Mutating a minibinder against a MoaD/ThiS family protein

A phenylalanine on a target strand marks this binding site, with a tyrosine, leucines and a methionine nearby and polar residues around them. The target is a MoaD/ThiS family protein from Planctomycetia, and the binder is a helical minibinder of 89 residues. All structures and outcomes here come from computational prediction, and none is measured in a lab.

Target sequence: MKITIEYYGIPRQRVGIAREFYEFDGEEMGIHDVIRTVAKKHPAFEKHCMDGDILNKHMVVNLNGNQFFQSEDGLARDGDALLILSMDAGG

Starting binder: GKYKELLEELKSALKKGELQRGFIAMIEVRIFLLEEPEKSEKMRELIAFLSDFISKNISLVMKGKFDKKELKKAIKRSIEQVAEVVKEQ

Initially the binder's second helix lays Ile24 against that phenylalanine, Phe68, and its neighbours, while the first and third helices add flanking contacts. Each step makes one mutation in the running best, which begins as this design.

The first step changes binder Val61, in the third helix, to Phe. The valine only grazes target Phe68. This mutation is expected to reduce affinity and is dropped. The new ring rests against Phe68, but the binder shifts on the target, gaining some contacts and losing others. The extra bulk may fit only at the cost of a poorer overall placement.

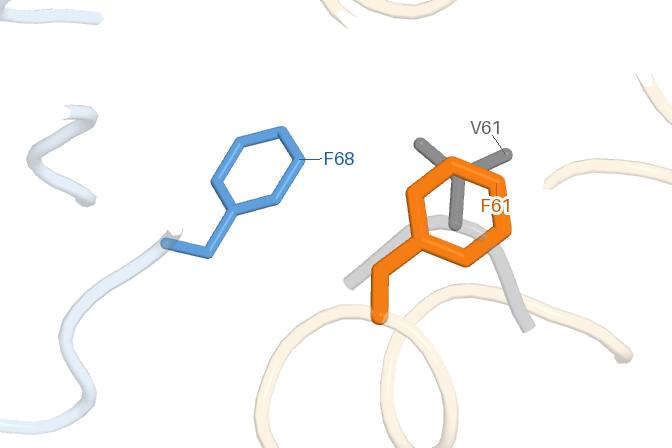
Binder Val61 to Phe beside target Phe68, with the old side chain gray, the new one orange and the target residue blue. Only one of the repeated predictions is pictured each time, with dashes for its possible hydrogen bonds; the text counts only contacts that most of the models share.

Binder Glu35, which hydrogen bonds to target Gln13 from the second helix, goes to Asp. Predicted affinity is about the same, so Glu stays. The shorter side chain makes no lasting contact, and binder Glu9 also loses its hydrogen bond to target Tyr8. Neither bond appears to contribute much.

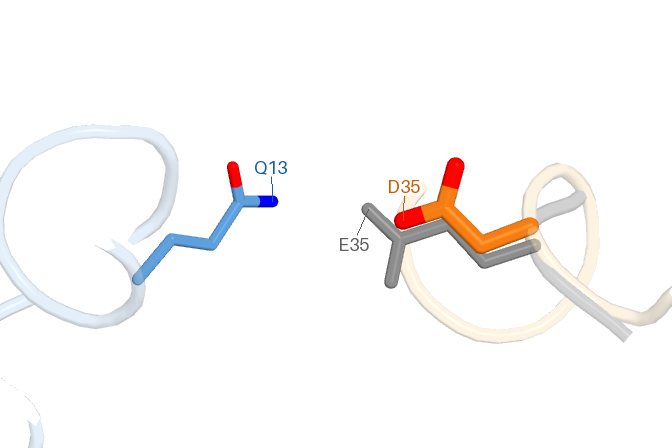
Binder Glu35 to Asp, with target Gln13.

The next step takes binder Ile54 to Thr, at a third-helix position with no stable target contact. Affinity is expected to hold level, and the mutation is not kept. Threonine does not engage the target either, which probably explains the indifference.

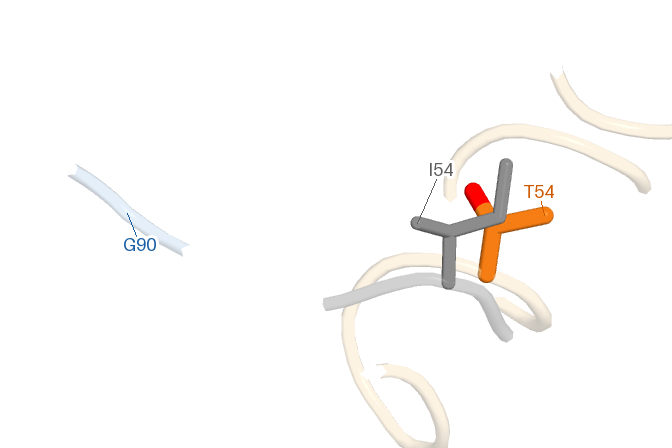
Binder Ile54 to Thr, with target Gly90.

In the loop before the second helix, binder Glu18 goes to Asp. The glutamate brushes target Asn64 and Gly65. The change is expected to reduce affinity sharply and is discarded. Asp18 has no steady partner, and binder Gln20 loses its hydrogen bond to the backbone of target Gln67, although binder Phe32 now meets target Gln13. Since the charge is unchanged, reach or local loop geometry is the likelier cause.

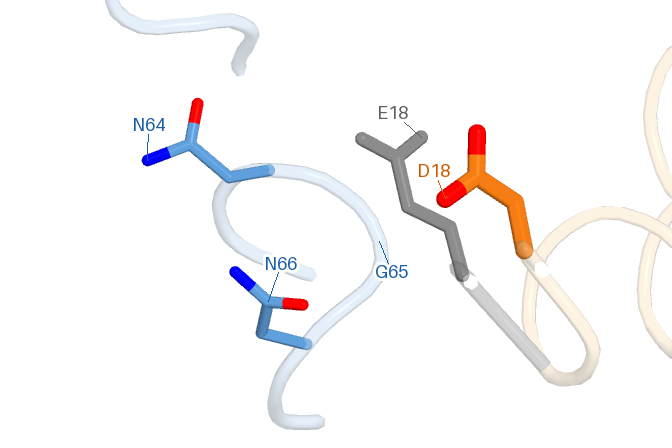
Binder Glu18 to Asp, near target Asn64, Gly65 and Asn66.

Binder Ile27 to Arg alters a second-helix residue that makes no sustained contact with the target. This step is expected to enhance affinity, and the variant becomes the running best. Arg27 hydrogen bonds to the backbone of target Ser86 and lies against Met87, while binder Gln20 gains a backbone-to-backbone hydrogen bond with target Gly65. Arginine plausibly suits the spot because its long stem can span the gap and pack, leaving its tip to donate a hydrogen bond to a carbonyl.

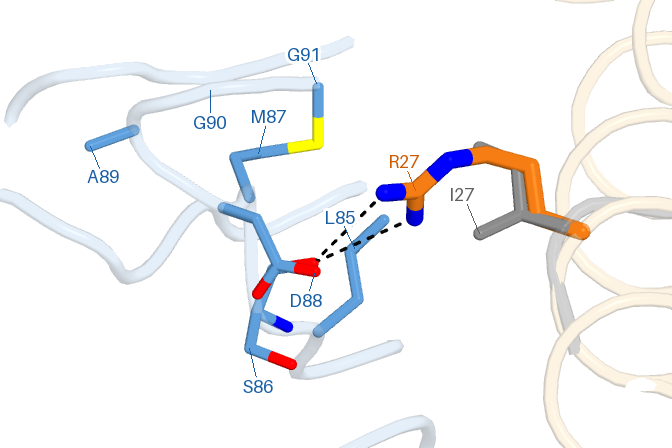
Binder Ile27 to Arg, with the target stretch from Leu85 to Gly91.

With Arg27 in place, binder Ile24 goes to Met. From the second helix, the isoleucine nestles among target Tyr8, Asn62, Phe68 and Leu85. The mutation is expected to reduce affinity greatly, so Ile remains. Methionine touches the same residues plus Leu83, but nearby contacts rearrange: binder Gln20 gives up its backbone bond with target Gly65 and bonds to the backbone of Asn66. A compact, branched side chain may seat the helix better here than a long, flexible one.

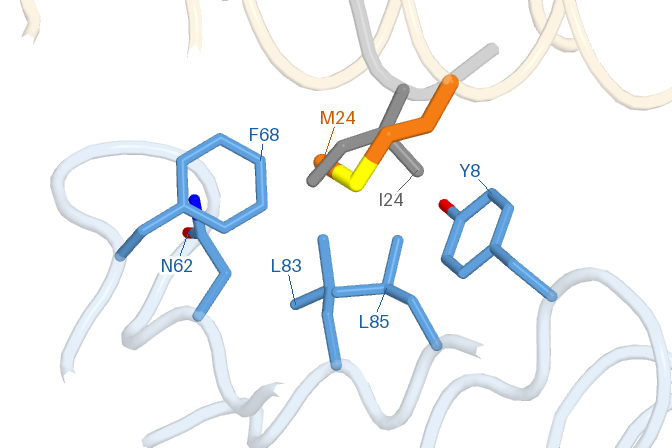
Binder Ile24 to Met, among target Tyr8, Asn62, Phe68, Leu83 and Leu85.

On the first helix, binder Glu9 forms a salt bridge with target Arg12, and this step changes it to Val. The swap is expected to enhance affinity and is carried forward alongside Arg27. Val9 loses the salt bridge and only skims target Tyr8, so the contacts do not explain the gain. One possibility is that a small nonpolar group is easier to accommodate beside the tyrosine than a charge that must shed water.

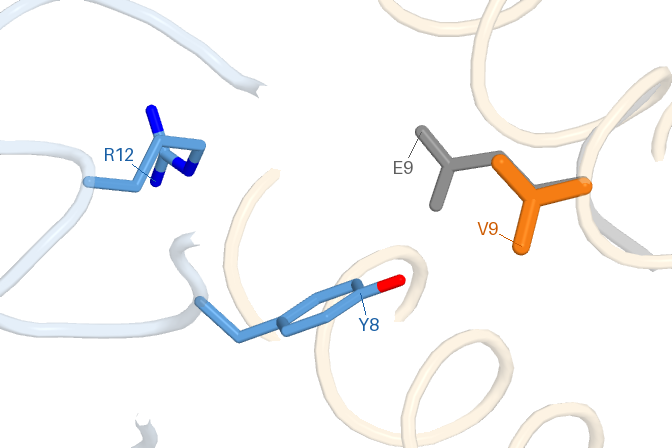
Binder Glu9 to Val, with target Tyr8 and Arg12.

Binder Met62, in the third helix, goes to Leu. The methionine lies against target Val60, Phe68 and Met87. No clear change in affinity is predicted, and Met is retained. Leucine keeps Phe68 and Met87 but lets go of Val60, suggesting that this hydrophobic patch accepts a somewhat shorter side chain.

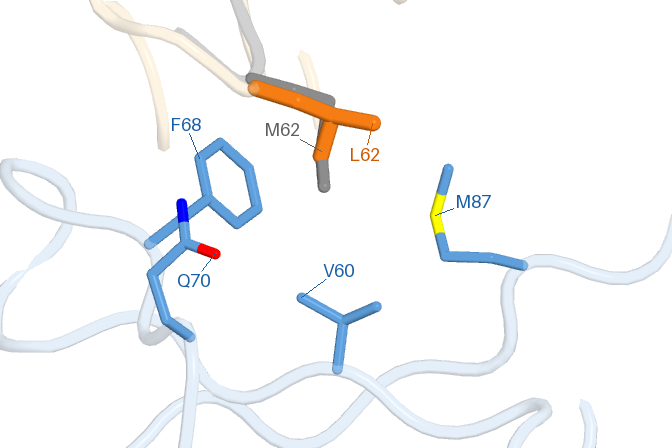
Binder Met62 to Leu, with target Val60, Phe68, Gln70 and Met87.

Binder Ile31 to Leu changes a second-helix residue in light contact with target Gly9, Arg12 and Gln13. Expected affinity stays much the same, as does the choice of running best. Leucine just reaches Gly9. With so little packing, the position of the side chain's branch probably matters little.

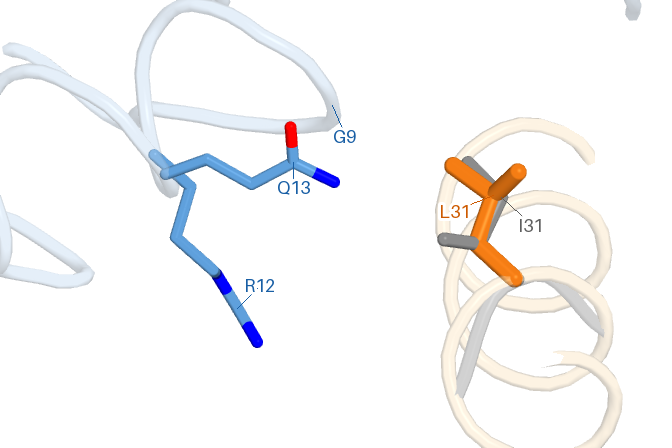
Binder Ile31 to Leu, near target Gly9, Arg12 and Gln13.

Back in the loop, binder Glu18 goes to Tyr. In the running best, the glutamate rests on target Gly65. This mutation is expected to reduce affinity and is set aside. Tyrosine leans on target Asn66 instead, and binder Arg27 loses its packing against target Met87. Together with the Asp result, this suggests that glutamate fits beside Gly65 in a way that neither a shorter acid nor a bulky ring reproduces.

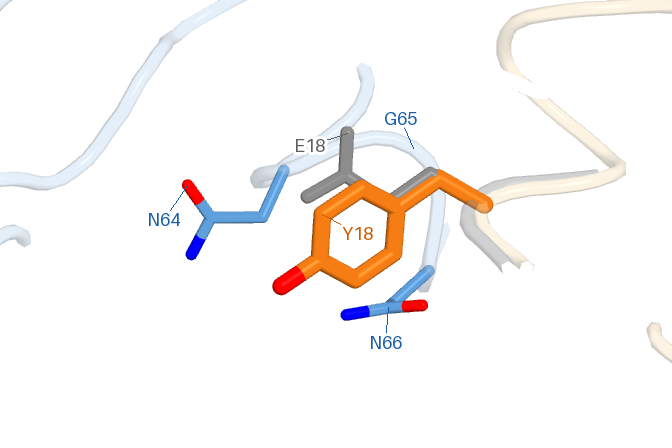
Binder Glu18 to Tyr, near target Asn64, Gly65 and Asn66.

Binder Ile58, which meets target Met87 from the third helix, goes to Met. The step is expected to leave affinity about where it is, and Ile stays. Met58 preserves that contact, so either hydrophobic side chain seems adequate. Binder Arg27 again loses its packing on Met87, hinting that this loss alone does not account for the Tyr18 outcome.

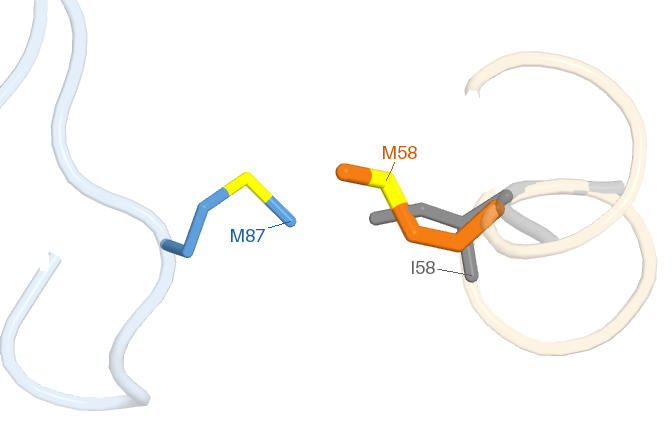
Binder Ile58 to Met, with target Met87.

Binder Glu35 to His revisits the second-helix hydrogen bond to target Gln13. The predicted effect on affinity is negligible, and the mutation is not adopted. Histidine makes only glancing contact with Gln13. As with Asp, the bond looks dispensable, perhaps because water can satisfy the glutamine equally well.

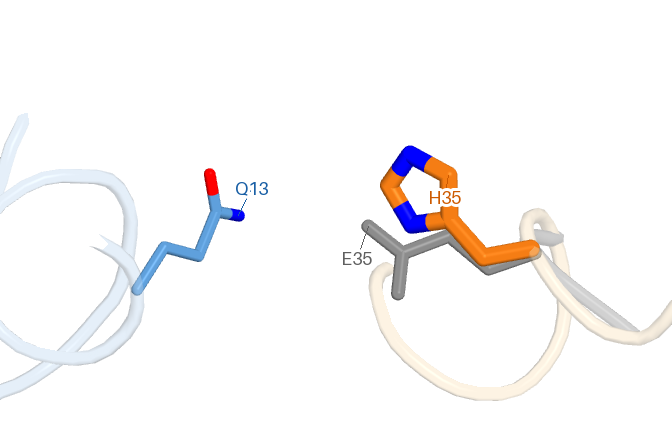
Binder Glu35 to His, with target Gln13.

Binder Gly17, a loop residue at the fringe of target Asn66, goes to His. Affinity is expected to be similar, so the running best keeps Gly. The contact with Asn66 remains faint, and the added ring apparently finds little to engage.

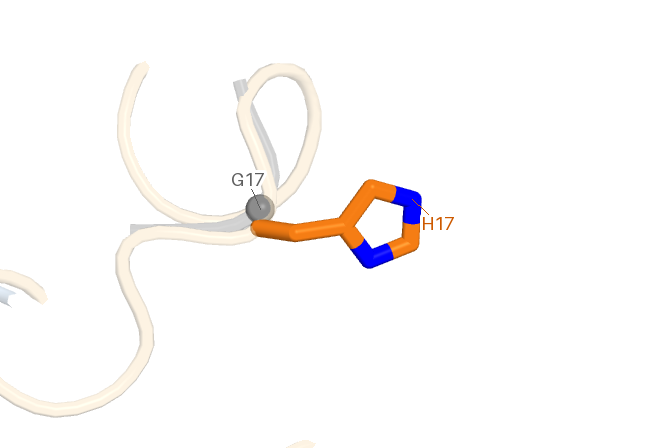
Binder Gly17 to His, with no target residue close enough to be drawn.

Binder Leu7 to Lys puts a charge on the first helix, where the leucine has no regular target partner. Predicted affinity hardly moves, and Leu is kept. Lysine also stays clear of the target, consistent with a position outside the interface.

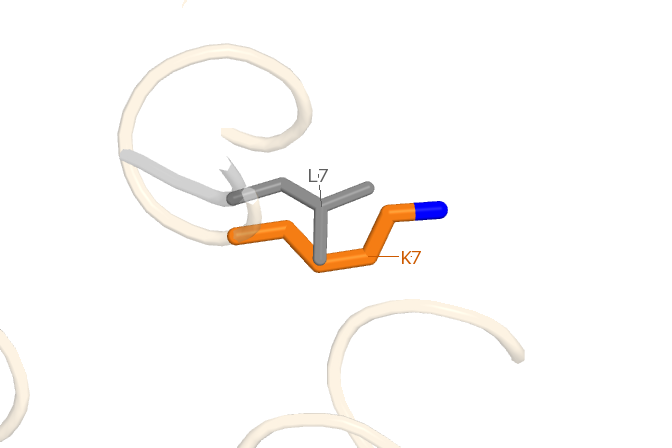
Binder Leu7 to Lys, with no target residue near enough to show.

Binder Arg27 now goes to Thr. From the second helix, the arginine bonds to the backbone of target Ser86 and lies along Met87. The replacement is expected to reduce affinity, so Arg stays. Threonine holds no contact with the target, much like the original isoleucine. Both short, branched residues seem unable to span the distance, whether polar or not.

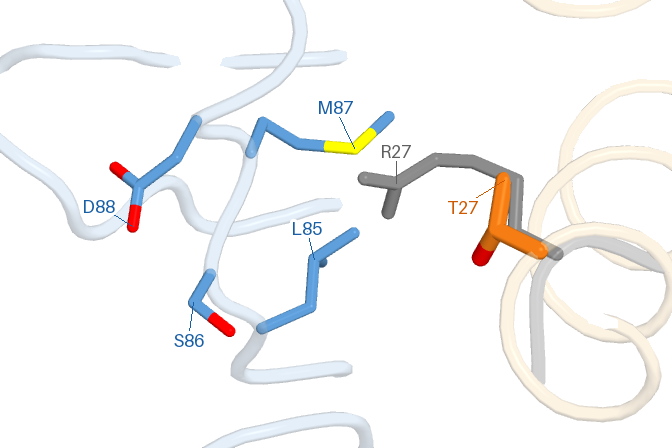
Binder Arg27 to Thr, with target Leu85, Ser86, Met87 and Asp88.

Binder Glu35 to Arg reverses the charge of the residue that hydrogen bonds to target Gln13. Affinity is expected to be essentially unchanged, and Glu remains. Arginine merely brushes Gln13. Similar outcomes for Asp, His and Arg suggest that the target has little preference for charge or length at this point on the second helix.

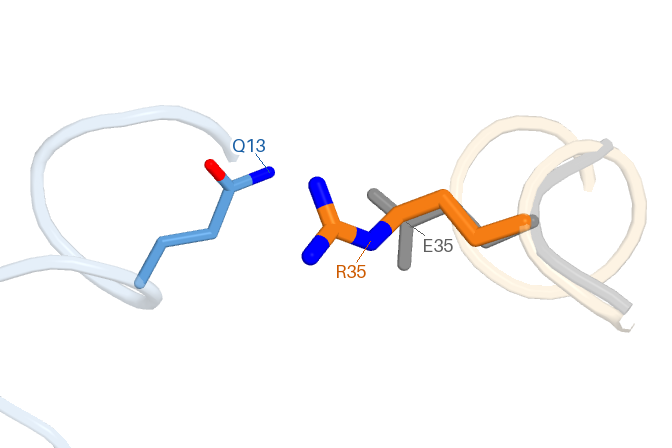
Binder Glu35 to Arg, with target Gln13.

Early in the second helix, binder Arg21 goes to Met. The arginine forms a salt bridge with target Glu6 and presses against Leu83. This step is expected to reduce affinity by a wide margin and is rejected. Methionine keeps the Leu83 contact but cannot pair with the acid. Binder Glu18 and Gln20 lose their respective packing and backbone bond with target Gly65, and binder Ile24 leaves target Leu85. New bonds from binder Arg27 and Arg30 to the target backbone at Asp88 and Ala89 do not compensate. The salt bridge probably helps hold this end of the helix in position.

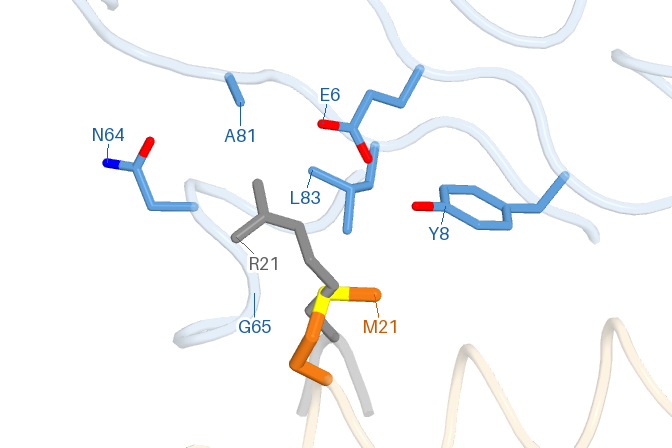
Binder Arg21 to Met, with target Glu6, Tyr8, Asn64, Gly65, Ala81 and Leu83.

Binder Glu28, also in the second helix, goes to Asn. The glutamate sits against target Tyr8 and Arg12, forms a salt bridge with that arginine, and hydrogen bonds to the backbone of Gly9. Little difference in affinity is expected, and the running best stands. Asparagine loses Arg12 but preserves the Tyr8 packing and the Gly9 bond, which suggests that the charge pair is optional.

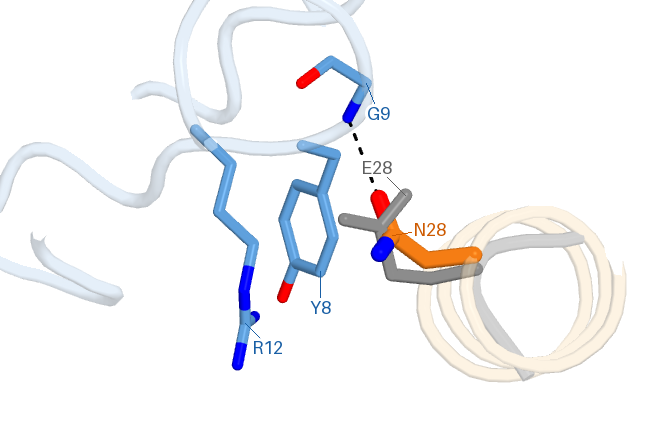
Binder Glu28 to Asn, with target Tyr8, Gly9 and Arg12.

The best design overall carries Ile27 to Arg and Glu9 to Val. Together they are expected to enhance affinity greatly over the start, and the interface is predicted with confidence.

Final binder: GKYKELLEVLKSALKKGELQRGFIAMREVRIFLLEEPEKSEKMRELIAFLSDFISKNISLVMKGKFDKKELKKAIKRSIEQVAEVVKEQ

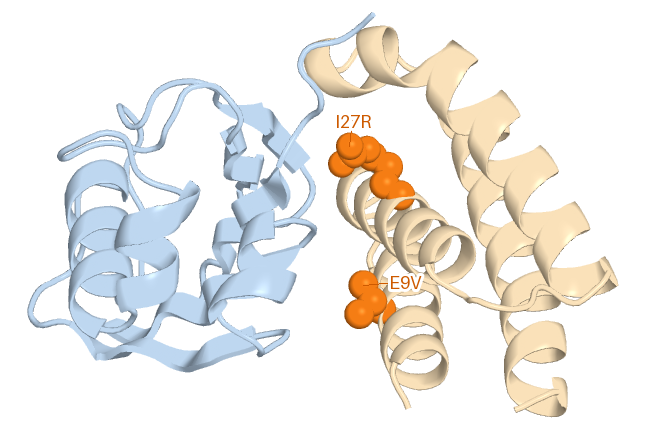
The final complex, with the target pale blue, the binder pale orange and the side chains that differ from the start as orange spheres.

The predictions favor a binder whose second helix carries the interface. Binder position 24 calls for a compact, branched hydrophobic residue such as Ile, set among target Tyr8, Phe68, Leu83 and Leu85. Arg is favored at position 21 to pair with target Glu6, and at position 27 to reach the backbone of target Ser86. Binder Glu18 is the preferred residue of those tried beside target Gly65. Binder Gln20 is never mutated, but each large predicted loss comes with the loss of one of its bonds to the target backbone, so its placement looks worth protecting.

On the third helix, binder positions 58 and 62 accept the medium hydrophobic residues tried against target Met87. Charge pairing with target Arg12 appears less important than with Glu6: Val is favored over Glu at binder position 9, and Asn serves about as well as Glu at 28. Position 35 tolerates varied polar side chains. The changes to avoid, by these predictions, are Asp or Tyr at 18, removing the charge at 21, a longer flexible chain at 24, a short one at 27, and a bulky ring at 61 against target Phe68.